Biochemist: The target is glutathione S-transferase 1-1-like, from Bradysia coprophila.

Target sequence: MSKLTLFYNIASPPARFAVVTASHLGLDVDLKSVNLGEGEQFKPEYLAINPAGTVPALLDGDLMISDSSAISIYLVDKYANDDSLYPKDPVKRAKVNEKLFYIAGTVFQTGTLIIFPVIFGSSTEINQDVVKKFDRIFKTIETFLSETKFIAGDSLTLPDLFLWSLLESATRLIPCDPERWKNTMGWLERMREHPSNEFMQKGADFHISAFNSCLERNKKAQNKK

Starting minibinder: SIDDGVDELLADPGDSLYDVLMKLKKFFRKKGYSDETLNMAVEYLSEIGEMYDMLEGIKNTKDKDEIAEIARKFDRYLKPLAQ

Predicted starting complex, target first:
């Protein structure tokens, strides 16, 4: 039995980030898919592990960690053979943290504003005010990637893995002019060379398929009225 | 009507959030929704953090009007997903 257990769902970008981190490090992890549709996250035994009832969640012996960034940082600090994904140098680590918090607090959170009005409401289109917010996010990311090959520097680090999970979904939903976002598109093609690409693409496809089904149903409901 | 039969959603003492969810799914299955549609809604609502709050809301009240409001909110998520 593996001493590392990682609870996840492939449709969840933060969960994919944590899984890809473990895979990148070559860790022997017992991956346990949580069937969110069946409600497995609400069973008492799962809530005892993660009171938030979310994925991902990591068990390492008696230690439980939720939050994909916290999990990924822990895995690198404890198990990585080097510090490339999360440098120990304080200046480099500060730049990595800057990007991780931007991605979690701005990119991920803004993404939910596109999805909610379609799935939870009756919207027949993507909210253009949110598209403007994403245009600014793409500008910010493009600027970062004009300065370095990866989002926090010239080498792959944890924020690249998180951003990758989010942008595979975002670029399927929002028109992305490759000429306008050359550095971001080039970066995305570099990320797709990662061995976990098939896993990442499958997760993003599942995520967006559900969104598109809701959008089409809302359009059909509007036309019948 | 979604309001019809909301008594079935009242939580029993000792119900887990999972037990409440199973009651909610059973209620909507009777209203004609497939398991596929129900599971898609639960999965998505869980990812955005709404499912926990809905289940906790149902569990912590005996007010049928509050339960009916939560049921109508869940129905709004189900309708776009149903074929």
């Amino acid at each position: 039995m593996s001493k590392l257990t990682l609870f996840y769902n492939i449709a969840s970008p933060p969960a994919r980030f944590a899984v890809v981190t473990a895979s990148h490090l070559g860790l022997d992890v017992d991956l346990k898919s949580v069937n969110l549709g069946e409600g497995e996250q609400f069973k008492p035994e799962y809530l005892a592990i993660n009171p938030a009832g979310t994925v991902p969640a990591l068990l390492d012996g008696d230690l439980m960690i939720s939050d994909s960034s916290a999990i990924s940082i822990y895995l690198v600090d404890k198990y990585a053979n080097d510090d490339s994904l999360y440098p120990k140098d304080p200046v480099k680590r500060a730049k990595v943290n800057e990007k991780l918090f931007y991605i979690a607090g701005t990119v991920f959170q803004t993404g939910t504003l596109i999805i909610f009005p379609v799935i939870f409401g009756s919207s027949t289109e993507i909210n253009q005010d949110v598209v403007k917010k994403f245009d600014r996010i793409f500008k910010t990311i493009e600027t970062f990637l004009s300065e370095t090959k990866f989002i926090a520097g010239d080498s792959l680090t944890l924020p690249d893995l998180f951003l990758w999970s989010l942008l595979e979904s975002a670029t399927r939903l929002i028109p992305c002019d490759p000429e306008r976002w050359k550095n971001t598109m080039g970066w995305l093609e570099r990320m797709r060379e990662h061995p976990s690409n098939e896993f990442m693409q499958k997760g993003a496809d599942f995520h967006i398929s559900a969104f598109n089904s809701c959008l089409e149903r809302n359009k059909k409901a509007q036309n019948k009225k | 009507s979604i309001d019809d039969g909301v008594d079935e959603l009242l939580a029993d003492p000792g119900d887990s959030l999972y037990d409440v969810l199973m009651k909610l799914k059973k209620f909507f299955r009777k209203k004609g929704y497939s398991d596929e549609t129900l599971n898609m809604a639960v999965e998505y609502l869980s990812e955005i953090g709404e499912m926990y709050d809905m289940l906790e809301g149902i569990k912590n009240t005996k007010d049928k009007d509050e339960i009916a409001e939560i049921a109508r909110k869940f129905d709004r998520y189900l309708k776009p997903l149903a074929q």

Structural biologist: Every structure and binding outcome here is a computed prediction, not a laboratory measurement.

Biochemist: The first mutant has Y to F at binder position 77 and A to V at 82. Y77 rests on target F120, and A82 grazes target R217. How would you characterise the outcome?

Structural biologist: Improved predicted binding, so this becomes the reference, the design we build on and compare against. F77 meets target I119 and C214, while V82 has no lasting contact. Losing the hydroxyl may let the ring settle differently.

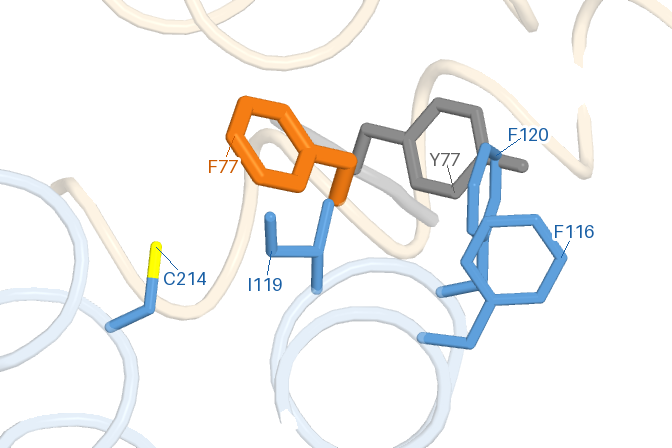
Y to F at 77, old side chain gray and new orange, with target I119, F120 and C214 in blue. Dashes in these pictures mark polar contacts in a single prediction; the text follows the consensus of the predictions, so the two can differ.

Biochemist: What do E to L at 47, against target S12, and V back to A at 82 do to the complex's strength?

Structural biologist: They strengthen it greatly in the model, and both are kept. Binder L47 contacts target A11, S12 and L36, and binder S46 also reaches L36. A82 has no stable partner, so I suspect the gain comes from putting a nonpolar side chain on a largely nonpolar patch.

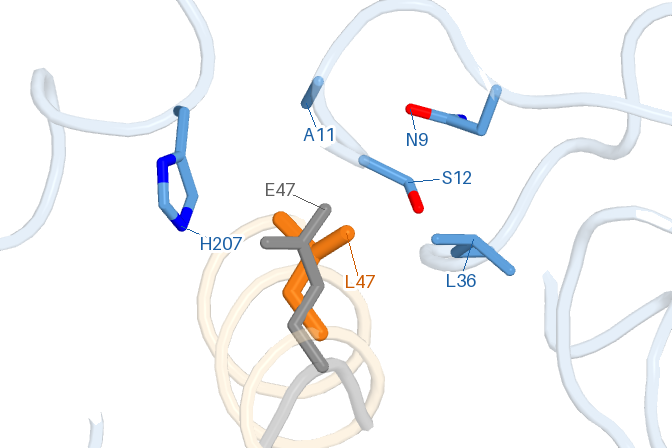
E to L at 47, with target A11, S12 and L36.

Biochemist: Binder Y18 lies on target G39, F42 and K43. Will binding be less tight after Y to Q there and L to H at 47?

Structural biologist: Yes, far less tight by prediction, with no reliable binding arrangement. Both replacements add polarity, possibly sacrificing nonpolar packing.

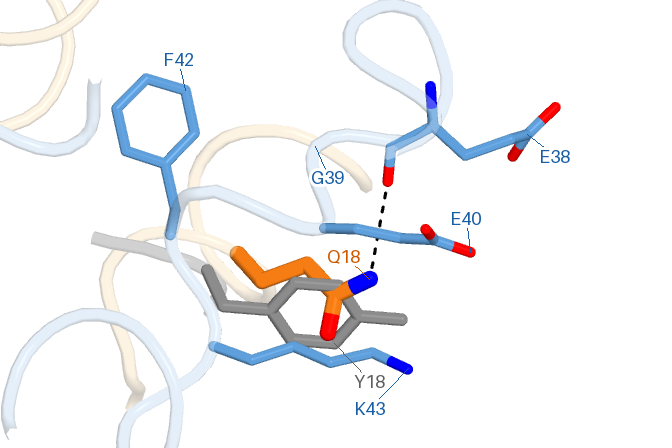
Y to Q at 18, with target G39, F42 and K43.

Biochemist: Binder L21 brushes target E38, G39 and F42, while F77 now touches target I119 and F120. Suppose I claim that L to K at 21 with F to E at 77 binds better. Do you agree?

Structural biologist: I disagree; predicted binding is far worse. The binder sits differently, with K21 forming a salt bridge to target E38 and E77 disengaged. The ion pair apparently cannot repay the lost packing.

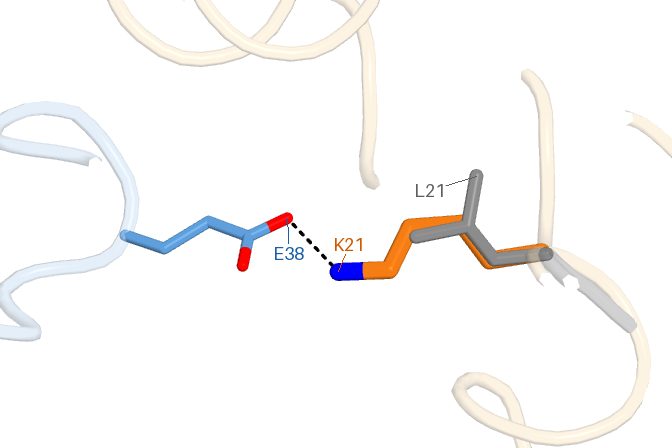
L to K at 21, with target E38 and the old binder overlaid on the new pose.

Biochemist: Is L to Y at 47, on the target's L36 patch, an improvement when paired with K to R at 73, on target F120?

Structural biologist: No, a large predicted regression. Y47 moves to target F108, and R73 loses contact. Binder L81 gains target R217, but contacts with target L36, I115 and F116 go. Tyrosine may be too bulky for leucine's place.

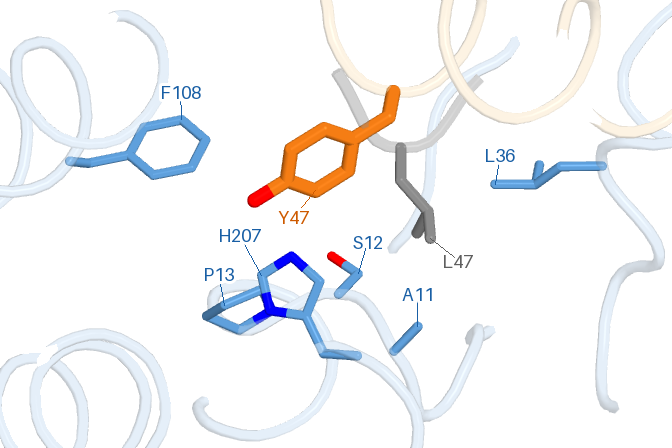
L to Y at 47, with target A11, L36 and F108.

Biochemist: Characterise E to S at 43 with L to M at 55. The old residues touch target L36 and F42, respectively.

Structural biologist: Impaired binding in the model. S43 keeps its partner, but M55 loses target F42, which may prefer a branched side chain.

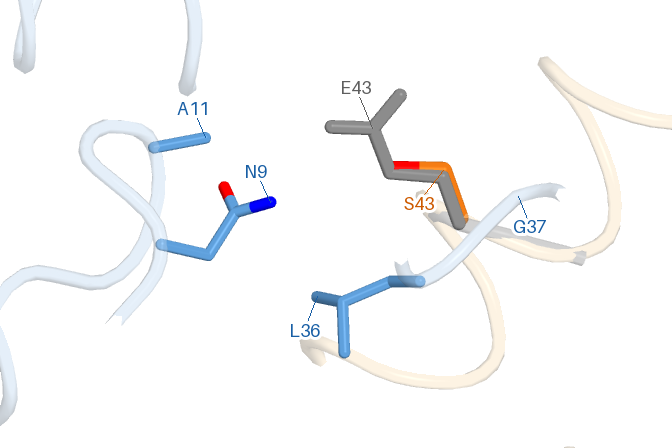
E to S at 43, with target L36 and G37.

Biochemist: What happens to the complex with E to H at 43, on target L36, and P to K at 80, on target C214 and R217?

Structural biologist: It is predicted to strengthen, giving a new reference. Both positions keep those partners, and K80 adds packing on target I119 and hydrogen bonds to the backbone of V118, I119 and G121. Binder Y44 trades target I115 and I119 for hydrogen bonds to S209 and the F206 backbone. These bonds may help, though neither replacement is tested alone.

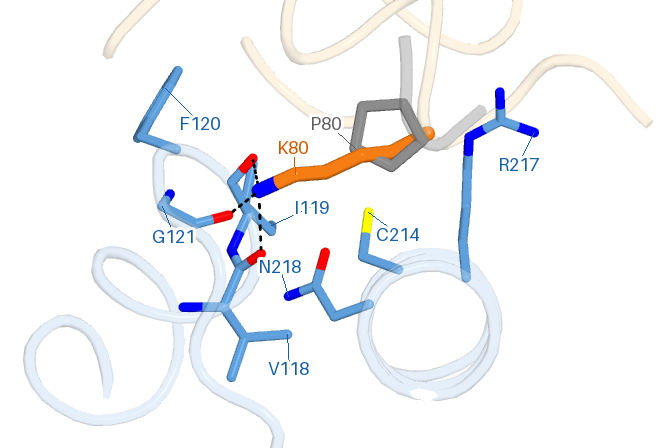
P to K at 80, with target V118, I119 and G121.

Biochemist: Binder Y44 also touches target A210. Is the target held less tightly after Y to I at 44 and L to R at 55, beside target F42?

Structural biologist: Yes, much less tightly in the prediction, which cannot place the binder convincingly. Isoleucine lacks tyrosine's reach and hydroxyl, and arginine may bring charge into a greasy contact.

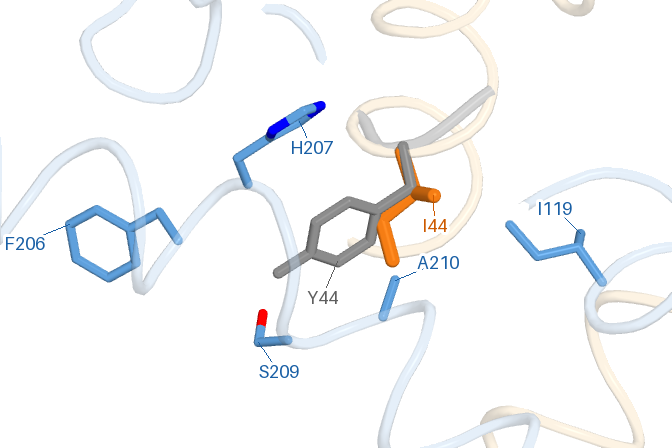
Y to I at 44, overlaid on the reference's pose, with target F206, S209 and A210.

Biochemist: Take L to K at 47, on the target's L36 patch, and E to R at 50, on target F116 and F120. Would you agree that this binds better?

Structural biologist: No, it is expected to bind far worse, and its placement is uncertain. Partly burying positive charges against these surfaces is probably costly.

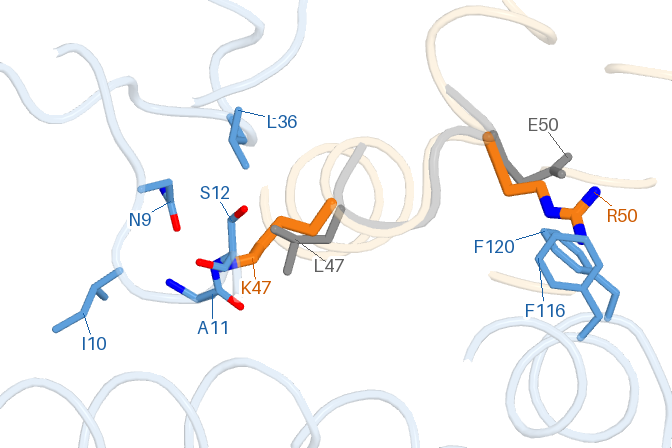
L to K at 47 and E to R at 50, overlaid on the reference's pose, with target L36, F116 and F120.

Biochemist: Does Y to L at 18, on target G39, F42 and K43, improve binding alongside L to Y at 47, on target A11, S12 and L36?

Structural biologist: No, it is a steep computed regression, without trustworthy contacts. Both mutants carrying Y47 fare badly, so leucine's effect at 18 remains unclear.

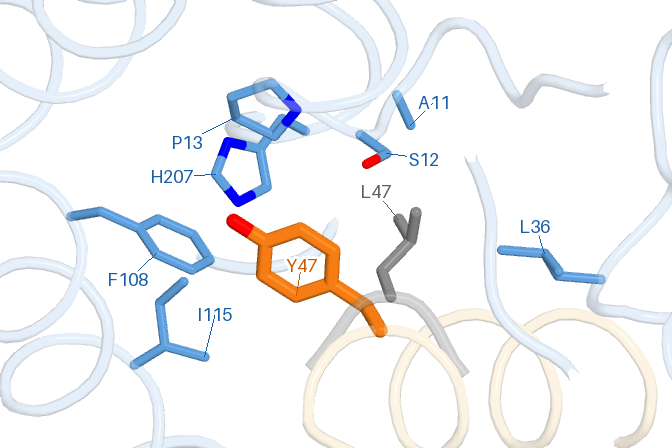
L to Y at 47, with target A11, S12 and L36.

Biochemist: How would you describe Y to R at 44 with K to Y at 80? The old residues hydrogen-bond around target S209 and I119, respectively.

Structural biologist: Severely impaired predicted binding, with no dependable arrangement. Both sets of hydrogen bonds may be disrupted.

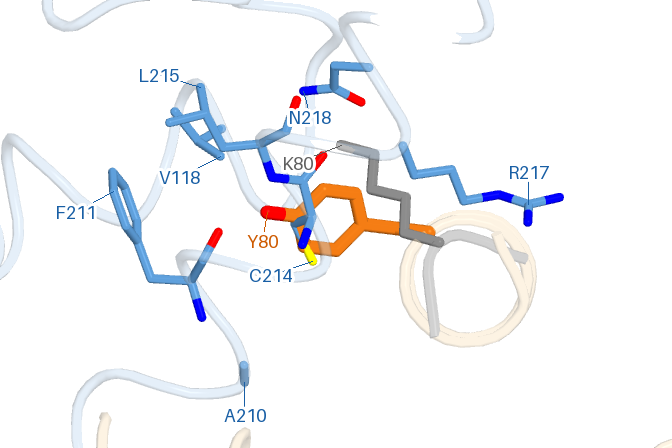
K to Y at 80, overlaid on the reference's pose, with target V118, C214 and R217.

Biochemist: What do Y to W at 18, on target G39, F42 and K43, and F to Q at 77, on target I119 and C214, do to the complex?

Structural biologist: They weaken it sharply in the model. W18 keeps the backbone hydrogen bond to target F42 but stops packing against it, and Q77 only skims target F120. Binder Y44 loses its hydrogen bonds too. Poorer packing at both replaced positions may contribute.

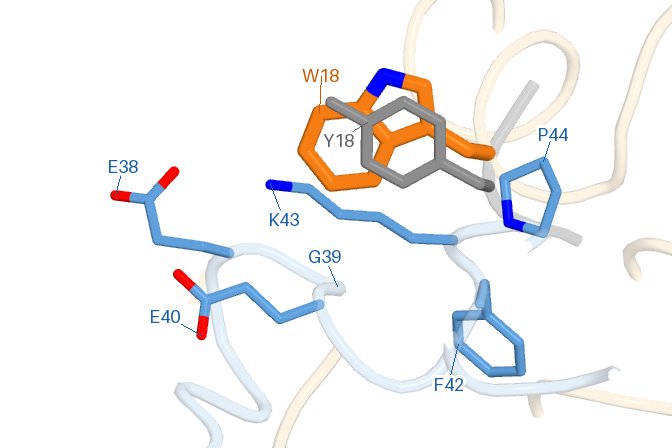
Y to W at 18, with target G39, F42 and K43.

Biochemist: Will binding loosen after V to D at 42, against target G37, and Y to S at 44, against target F206, S209 and A210?

Structural biologist: Yes, greatly, according to the prediction, and no clear binding mode emerges. Aspartate may bury a charge, while serine is probably too short.

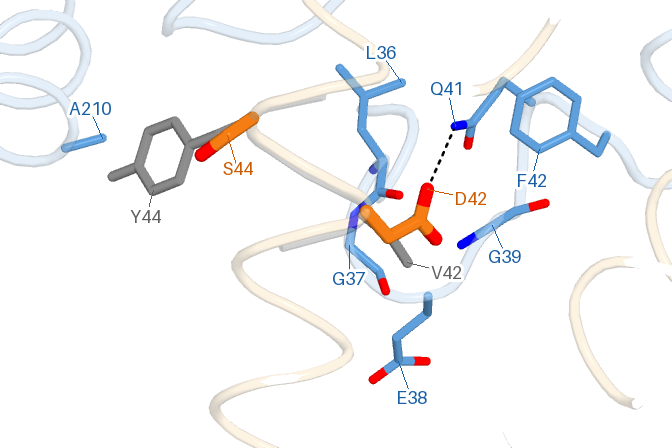
V to D at 42 and Y to S at 44, with target G37 and A210.

Biochemist: My claim is that V to L at 42, on target G37, with L to F at 55, on target F42, binds better. Agreed?

Structural biologist: I disagree; modelled binding is far worse, with no credible placement. Both residues stay nonpolar, suggesting that at least one site lacks room.

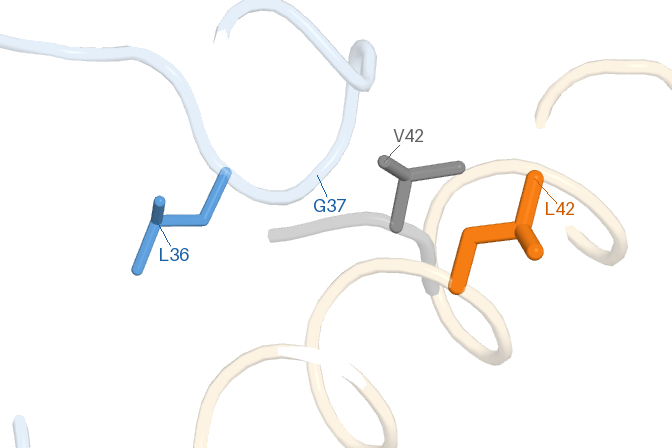
V to L at 42, with target L36 and G37.

Biochemist: Are L to I at 55, on target F42, and F to R at 77, on target I119 and C214, an improvement?

Structural biologist: Yes, a predicted improvement, and both enter the reference. I55 keeps target F42, and R77 lies against target F116 and F120, perhaps through cation–π attraction. Binder Y44 gains target I119 and F120 but loses its F206 bond, and binder L21 takes over from L17 on target F42. Either replacement could be responsible.

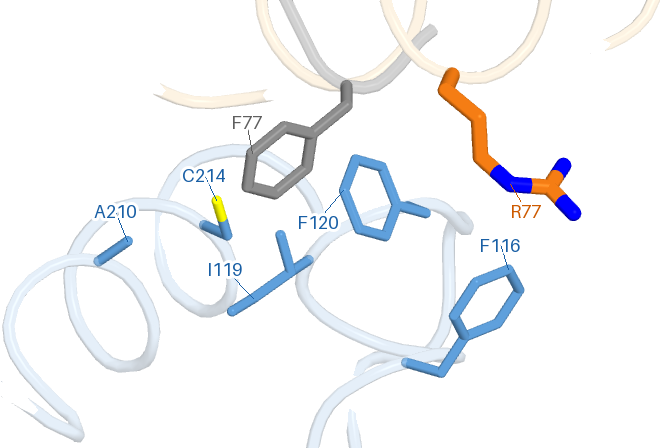
F to R at 77, with target F116 and F120.

Biochemist: Characterise K to D at 25 with V to D at 42. K25 hydrogen-bonds to the backbone of target G37, which V42 also touches.

Structural biologist: Heavily impaired binding in the prediction, with the arrangement unresolved. Two new carboxylates near target E38 may be repelled.

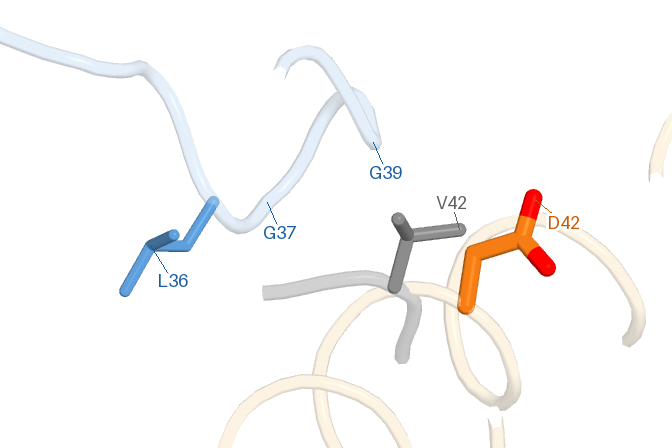
V to D at 42, with target L36, G37 and G39.

Biochemist: How do S to A at 16, on target P44, and L to M at 17, on the target's own L47, affect the complex's strength?

Structural biologist: They are predicted to weaken it. Both contacts persist and M17 adds target F42, although binder Q83 loses target R217. The contacts offer no clear explanation.

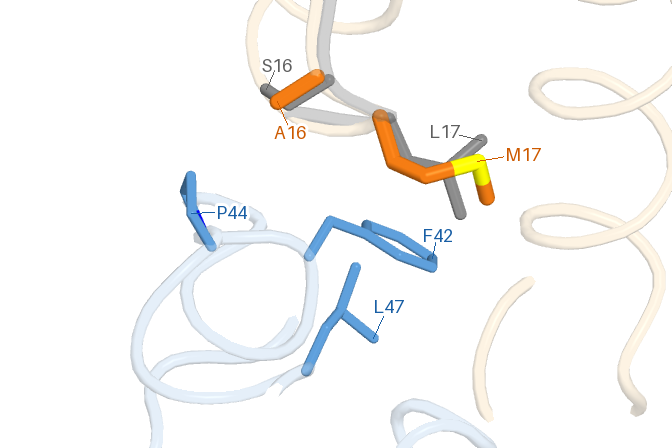
S to A at 16 and L to M at 17, with target F42, P44 and L47.

Biochemist: Will the target be bound less tightly after L to F at 47, on target L36, and Q to L at 83, on target R217?

Structural biologist: Yes, far less tightly in the model. F47 moves to target F116, L83 merely grazes target A221, and binder Y18, Y44 and Y52 each lose an interaction. A ring at 47 may again fit poorly.

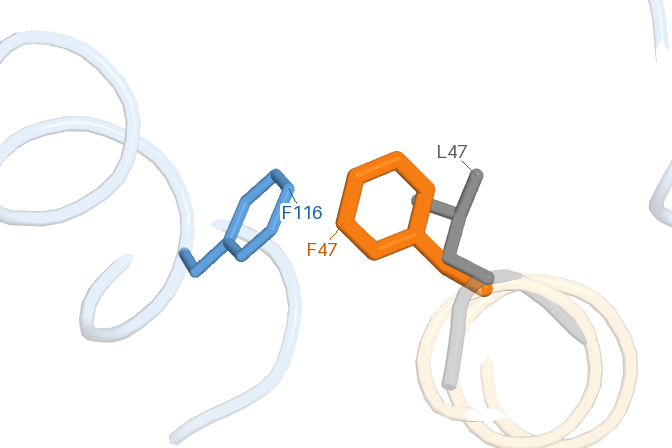
L to F at 47, with target F116 and the old binder overlaid on the new pose.

Biochemist: Which design is best overall?

Structural biologist: The one carrying H43, L47, I55, R77 and K80. It has a confidently modelled interface and is predicted to bind far better than the start.

Its sequence: SIDDGVDELLADPGDSLYDVLMKLKKFFRKKGYSDETLNMAVHYLSLIGEMYDMIEGIKNTKDKDEIAEIARKFDRRLKKLAQ

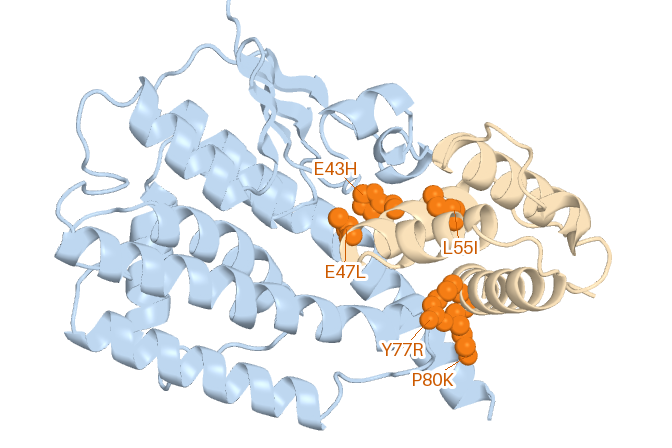
The final complex, target pale blue and binder pale orange, with side chains that differ from the start as orange spheres.

Biochemist: What does this target want from a binder?

Structural biologist: The predictions favor covering three areas. Around target F42, they favor binder Y18, L21, M51 and Y52, with a branched aliphatic residue at 55. At target L36 and G37, they favor leucine at 47, compact valine at 42, histidine at 43 and a hydrogen-bonding lysine at 25. Around target F116, I119 and F120, they favor tyrosine at 44, nonpolar residues at 45, 48 and 81, and long, positive side chains at 77 and 80.

Because the replacements come in pairs, individual preferences remain inferences. Still, the predictions argue against rings or charges at 47, aspartate or extra bulk at 42, and giving up the tyrosines at 18 and 44.